# Nanobody substitutions against a phage tail assembly chaperone

The target is the Rhodobacterales phage tail assembly chaperone protein (E, or 41 or 14).

Target sequence: MDLPIEVKLTRPVVVNEQTYDKLAFDEPDLDAQIAYAELEASFPKPKMVKQSDGSELAVHSPITAAKVNRFWLARLSGVSEAVVGKIKDSDLEAVNAAAEAILGFKEGKGEGAGSGNEPPAK

Starting nanobody, numbered sequentially: EVQLLESGGGEVQPGGSLRLSCAASGFRLRFSEQSWYRQAPGKQREWVSVIMISGSAYYAESVKGRFTISRDNAKNTLYLQMSSLRAEDTAVYYCAKGNPITLTEEPDYWGQGTLVTVKP

Predicted starting complex, target first:
């Protein structure tokens, strides 16, 4: 995987009179790990939710999930959370895919992209 | 590719202990949350425990005080230490990982499971 991963924004973002029409995502540093631990300390306890079939999941609130998404996009791209917070919905899939590739990356071949286990049969 | 492979299941007497392992590949444990779930025969899947990126852990009430989730980031391996086992702990145990970027409601990858049998 070649780093940084560039993503062109189809809807450029303007913050403080500066225009961002692309973001470049690179691997996190140690400061990002420390900063995440500090952010995580603010999370409410995950909530246990029963699905319609009675299966259980432990889930984070949508606000917590959004804050984490914004945090990583900012940390991996080097722009502020103010910039990331203005990314339009139409660009989120592409930027999230770049960030996911970086945080999911491990040395070795990435054959069969999207290859994952299905949940166990309910 | 992301893989999660559980091991360490087996038969044990009531009151006994087991340590389950979940070897991860294709991602680094330190950048996501991991969890354990279990499913007894004929029953729905239950949540057991989650470990957050910082190492903070949460437990289902039914296992609190008896089970401990942990991980070794250097070995990329998640653990579930189970003690004071009871017949109702008999189940197939699954490890799972969350998506670190979107923190989705569901785990995005699951293991194949390892069977724990607590003999009556």
């Amino acid at each position: 995987m070649d780093l940084p991963i560039e993503v062109k924004l189809t809807r450029p973002v303007v913050v403080n009179e500066q225009t961002y029409d692309k973001l470049a995502f690179d691997e996190p540093d140690l400061d990002a790990q420390i900063a995440y631990a500090e952010l995580e300390a603010s999370f409410p306890k995950p909530k246990m939710v029963k699905q319609s079939d009675g299966s259980e999941l432990a889930v984070h609130s949508p606000i917590t999930a959004a804050k984490v998404n914004r945090f990583w996009l900012a940390r991996l791209s080097g722009v502020s959370e103010a910039v990331v917070g203005k990314i339009k919905d139409s660009d989120l899939e592409a930027v999230n895919a770049a960030a996911e590739a970086i945080l999911g990356f491990k040395e070795g071949k990435g054959e069969g992209a999207g290859s994952g286990n299905e949940p166990p049969a309910k | 590719e992301v893989q999660l492979l559980e091991s360490g299941g087996g038969e044990v007497q009531p009151g006994g202990s087991l340590r389950l392992s979940c070897a991860a590949s294709g991602f680094r444990l330190r950048f996501s949350e991991q969890s354990w779930y279990r499913q007894a025969p004929g029953k729905q899947r239950e949540w057991v425990s989650v470990i957050m990126i910082s190492g903070s852990a949460y437990y289902a009430e039914s296992v609190k005080g008896r089970f401990t989730i942990s991980r070794d980031n250097a070995k990329n391996t998640l653990y579930l230490q189970m003690s004071s086992l009871r017949a109702e702990d008999t189940a197939v145990y699954y490890c799972a990982k969350g998506n670190p970027i979107t923190l989705t409601e569901e785990p995005d990858y699951w293991g194949q499971g390892t069977l724990v049998t607590v003999k009556p």

Nothing here is measured: both the structures and the effects on binding are computational predictions.

## Step 1: I101M

Q: Binder Ile101, in CDR3, rests against target Trp72, Asn96, Ala99, Glu100 and Leu103. Is I101M a predicted gain, loss or neutral change for binding?

A: A loss. Methionine reaches target Asn69 and Leu73 but leaves Asn96 and Leu103, and binder Asn99 loses its hydrogen bond to target Glu100. This helical patch may prefer isoleucine's compact shape.

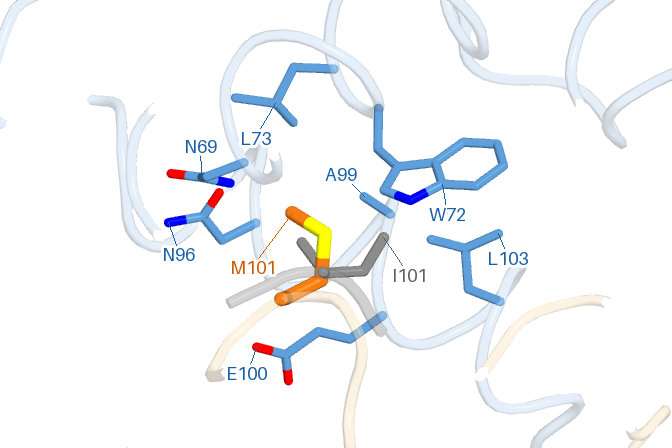
I101M (old side chain gray, new orange) with target Trp72, Ala99 and Glu100 (blue). The close-ups each come from a single predicted structure, whose polar contacts are dashed; the text goes by what most predictions agree on, which may be fewer bonds.

## Step 2: I101L

Q: At the same patch, would I101L be predicted to bind more weakly or more strongly than the parent, the best design so far?

A: More weakly, most likely. Leucine meets the same five target residues, so the position of the branch probably matters.

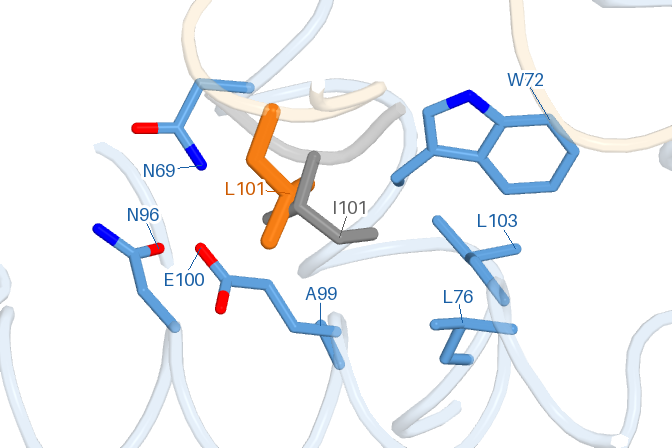
I101L with target Trp72, Asn96 and Leu103.

## Step 3: G26T and E33N

Q: In CDR1, Gly26 grazes target Gly104 and Lys106, while Glu33 hydrogen-bonds to target His60 near the like-charged Glu40. Would predictions prefer G26T with E33N over the parent?

A: No, the parent is expected to bind far better. Thr26 stays peripheral, and Asn33 loses the hydrogen bond. That may outweigh any relief from repulsion, though neither substitution is tested alone.

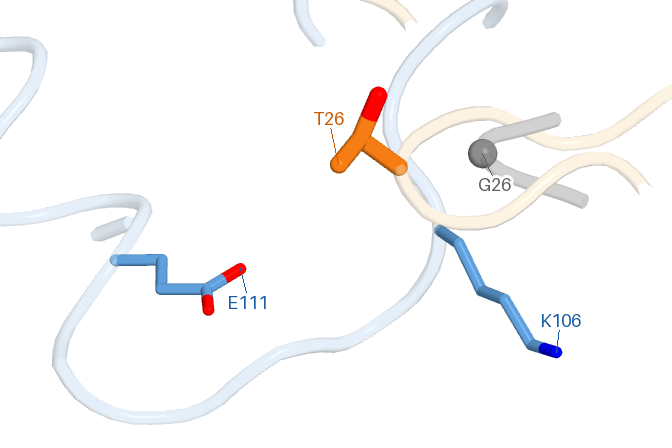
G26T with target Lys106 and Glu111.

## Step 4: L103D

Q: The binder's own Leu103, in CDR3, lies against target His60, Ala65 and Val68. Is L103D a computed gain, loss or neutral change?

A: A large loss. Aspartate finds no lasting contact, probably because a charge suits this largely nonpolar surface poorly.

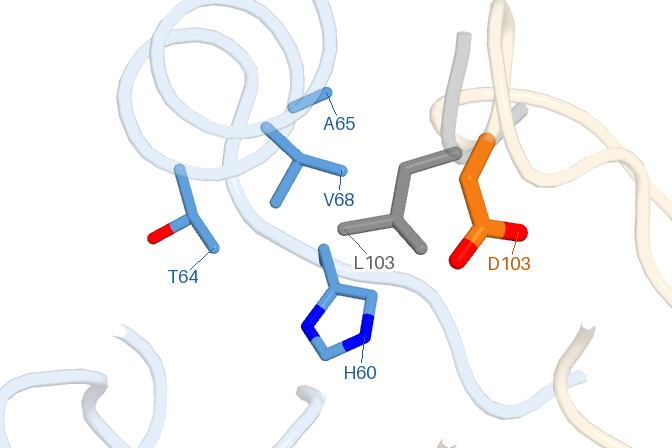
L103D with target His60, Ala65 and Val68.

## Step 5: M52L

Q: Met52, in CDR2, contacts target Glu40 and Phe43. Would M52L weaken or strengthen predicted binding?

A: Strengthen it, most likely, and M52L joins the parent. Leucine keeps target Glu40 and trades Phe43 for His60; its less flexible side chain may fit more snugly.

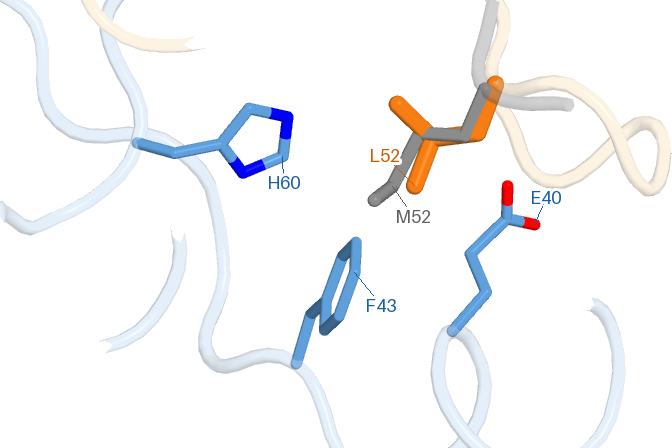
M52L with target Glu40, Phe43 and His60.

## Step 6: E105P

Q: Glu105, in CDR3, has no stable target contact in this parent. Would E105P be preferred?

A: Yes, it is predicted to bind better and is carried forward. Proline settles against target Val59 and may also stiffen the loop.

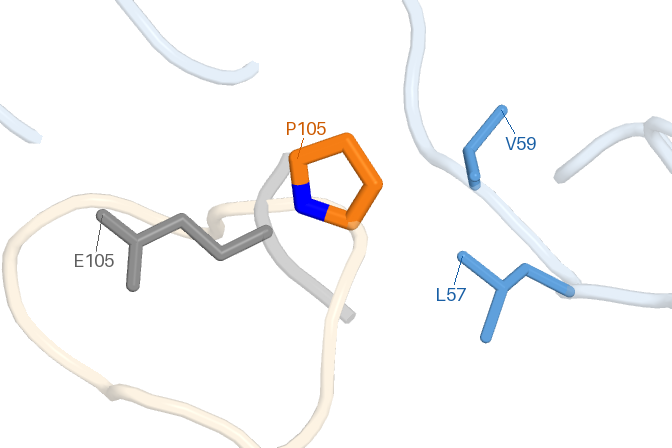
E105P with target Leu57 and Val59.

## Step 7: F31Y

Q: Phe31, in CDR1, now only brushes target Gln33 and Leu103. Is F31Y a predicted gain, loss or neutral change?

A: Neutral, so Phe31 stays. Tyrosine contacts target Pro28, Gln33 and Leu103 and hydrogen-bonds to Gln33, without evident benefit.

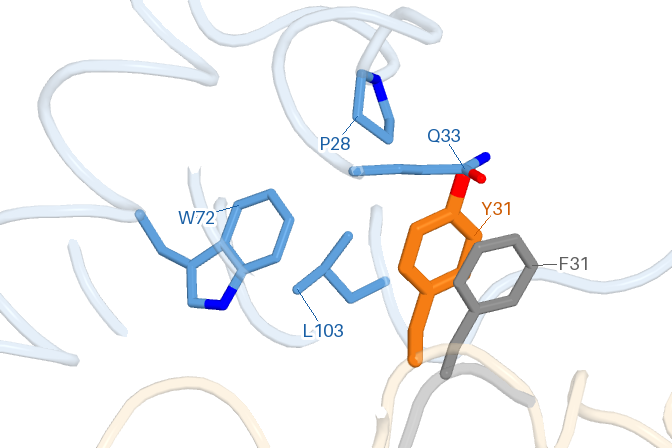
F31Y with target Pro28, Gln33 and Leu103.

## Step 8: I101L

Q: Binder Ile101 still occupies the patch around target Trp72. Would I101L weaken or strengthen the updated parent's modelled binding?

A: Most likely weaken it greatly. Leucine again keeps the same partners, but binder Asn99 and Pro100 lose their packing against target Glu100 and Leu103, suggesting a shifted loop.

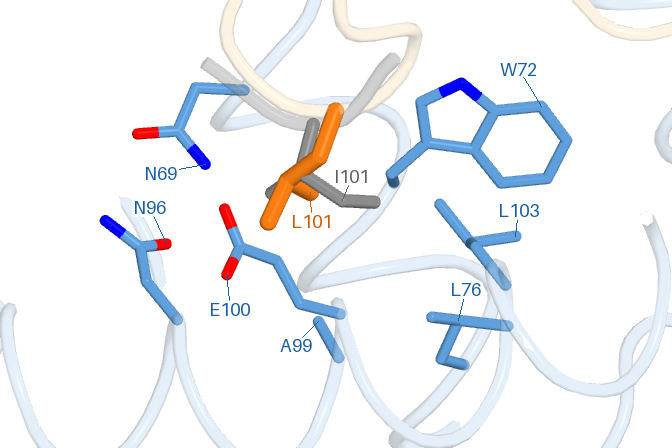
I101L with target Trp72, Glu100 and Leu103.

## Step 9: Y109T

Q: Tyr109, in CDR3, leans on target Asn117. Would Y109T be preferred?

A: No; neither is predicted to bind better, and the parent stays. Threonine only skims target Gly116 and Asn117, so the ring probably contributes little.

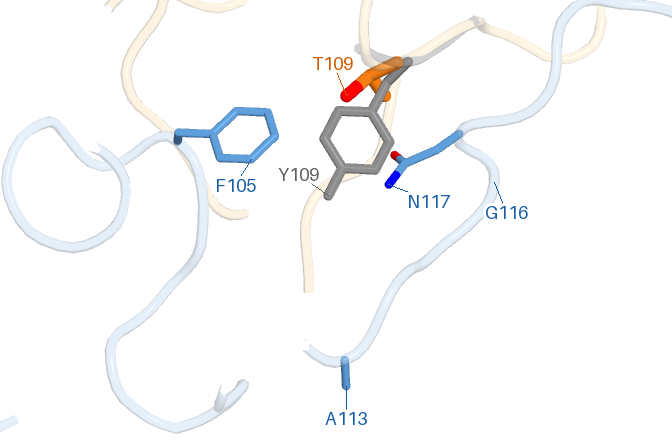
Y109T with target Gly116 and Asn117.

## Step 10: G26N

Q: Binder Gly26 lightly touches target Gly104, Phe105 and Lys106. Is G26N a computed gain, loss or neutral change?

A: Neutral, and it is not kept. Asparagine merely grazes the first two, consistent with a position at the rim.

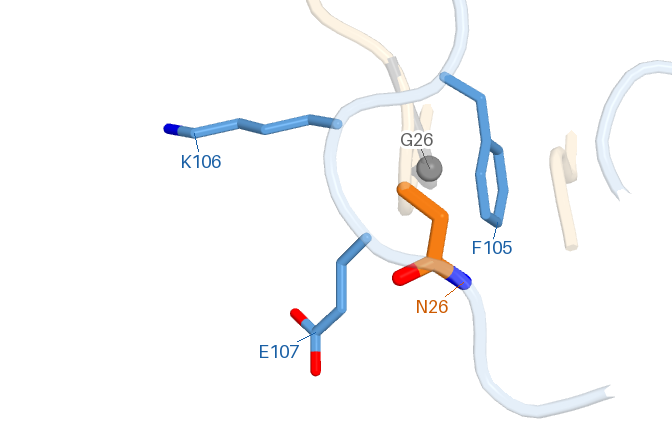
G26N with target Phe105 and Lys106.

## Step 11: F27L and P107S

Q: Phe27 (CDR1) brushes target Gly104 and Lys106, and Pro107 (CDR3) brushes target Leu57. Would F27L with P107S make predicted binding weaker or stronger?

A: Weaker, most likely. Leu27 meets target Phe105 and CDR1 gains backbone hydrogen bonds, but Ser107 has no steady partner. The framework loses its backbone hydrogen bonds to target Glu56, perhaps the greater cost.

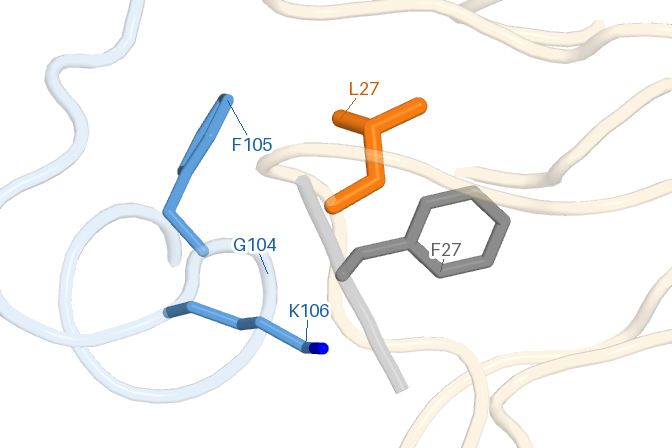
F27L with target Gly104, Phe105 and Lys106.

## Step 12: F31V and I101K

Q: Binder Phe31 skims target Gln33 and Leu103, while Ile101 fills the target's Trp72 patch. Would F31V with I101K be preferred?

A: No, the parent is predicted to bind far better. The variant cannot be placed reliably on the target. Burying lysine's charge is a plausible cause, but Val31 may contribute.

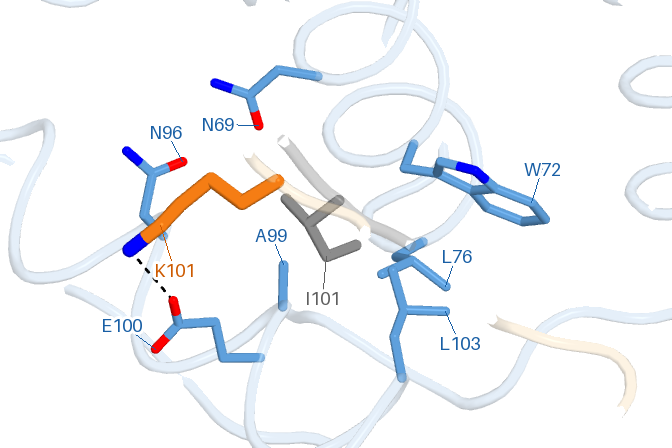
I101K with target Trp72, Ala99 and Leu103.

## Step 13: F31P and Y58I

Q: Binder Phe31 makes those same light contacts, and Tyr58 (CDR2) lies on target Lys45 and Pro46. Is F31P with Y58I a predicted gain, loss or neutral change?

A: A large loss. Ile58 keeps both partners, Pro31 has none, and binder Leu52 leaves target His60. Binder Arg30 gains a salt bridge to target Glu27, hinting at a reshaped CDR1, but either substitution could be responsible.

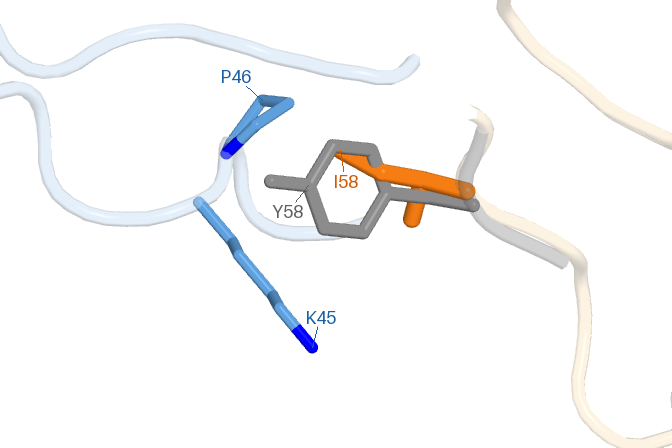
Y58I with target Lys45 and Pro46.

## Step 14: G26E and L52H

Q: Binder Gly26 grazes target Gly104 through Lys106, and binder Leu52 contacts target Glu40 and His60. Would G26E with L52H weaken or strengthen computed binding?

A: Weaken it, most likely. Glu26 stays peripheral, while His52 adds target Pro46. Framework contacts with target Glu56 are lost, which may explain the pair's cost.

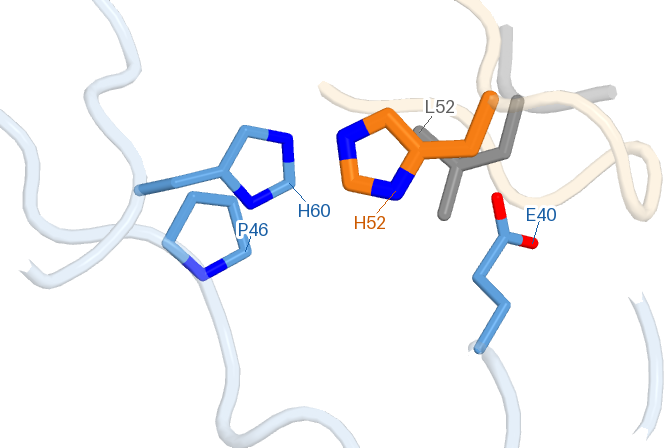
L52H with target Glu40, Pro46 and His60.

## Step 15: L52Q

Q: With binder Leu52 still against target Glu40 and His60, would L52Q be preferred?

A: No, the parent is expected to bind better. Glutamine retains only Glu40. A compact nonpolar side chain seems to suit this spot best.

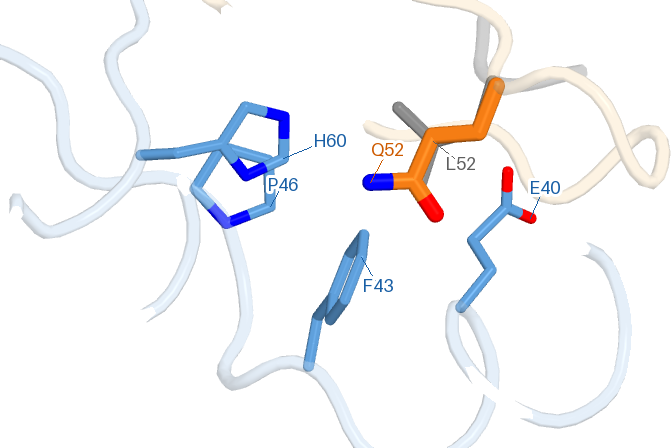
L52Q with target Glu40 and His60.

## Step 16: S54H and I101Y

Q: Ser54 (CDR2) hydrogen-bonds to target Glu40 through backbone and side chain, and binder Ile101 sits against target Trp72. Is S54H with I101Y a predicted gain, loss or neutral change?

A: A large loss. No trustworthy arrangement of the complex emerges. Either ring may be too bulky for its site.

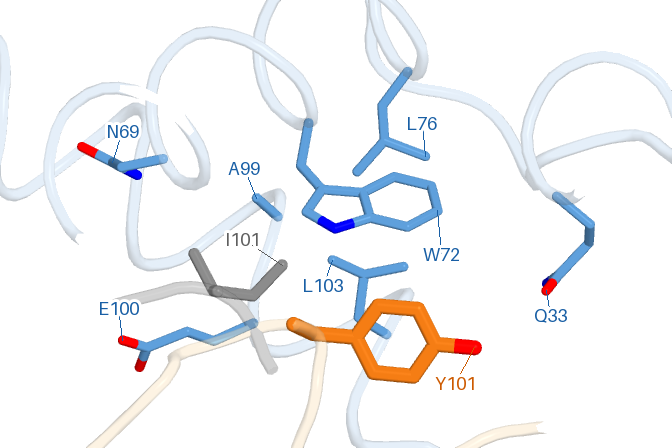
I101Y with target Trp72, Ala99 and Leu103.

## Step 17: I53V and S54T

Q: In CDR2, Ile53 touches target Tyr36, and both its backbone and Ser54 hydrogen-bond to target Glu40. Would I53V with S54T make predicted binding weaker or stronger?

A: Stronger, most likely, and both are kept. Those contacts persist, and Thr54 adds packing against target Ala37 and Glu40. Its extra methyl group may help, though valine's share cannot be separated.

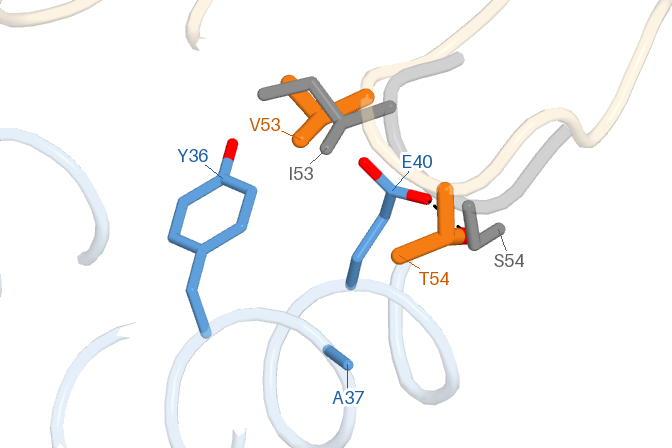
I53V and S54T with target Tyr36, Ala37 and Glu40.

## The resulting design

The best design carries M52L, I53V, S54T and E105P. It is predicted to bind far better than the start, with a confidently modelled interface.

Final sequence: EVQLLESGGGEVQPGGSLRLSCAASGFRLRFSEQSWYRQAPGKQREWVSVILVTGSAYYAESVKGRFTISRDNAKNTLYLQMSSLRAEDTAVYYCAKGNPITLTPEPDYWGQGTLVTVKP

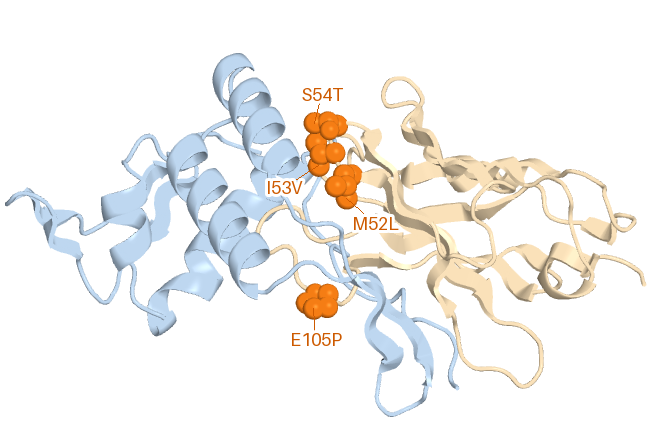
The final complex, with the target pale blue, the binder pale orange and the substituted side chains as orange spheres.

## What the predictions favor

In CDR3, the predictions favor nonpolar anchors: isoleucine at 101 against the target's Trp72 patch, leucine at 103 against target His60, Ala65 and Val68, and proline at 105 on target Val59. In CDR2, they favor leucine at 52 and the Val53–Thr54 pair, which preserves hydrogen bonds to target Glu40. Binder Glu33's bond to target His60 and the framework's backbone bonds to target Glu56 also appear worth keeping.

They disfavor replacing Ile101, even with leucine or methionine, and placing aspartate at binder position 103 or polar side chains at 52. Single substitutions at binder positions 26, 31 and 109 change little, and extra contacts alone do not ensure better predicted binding.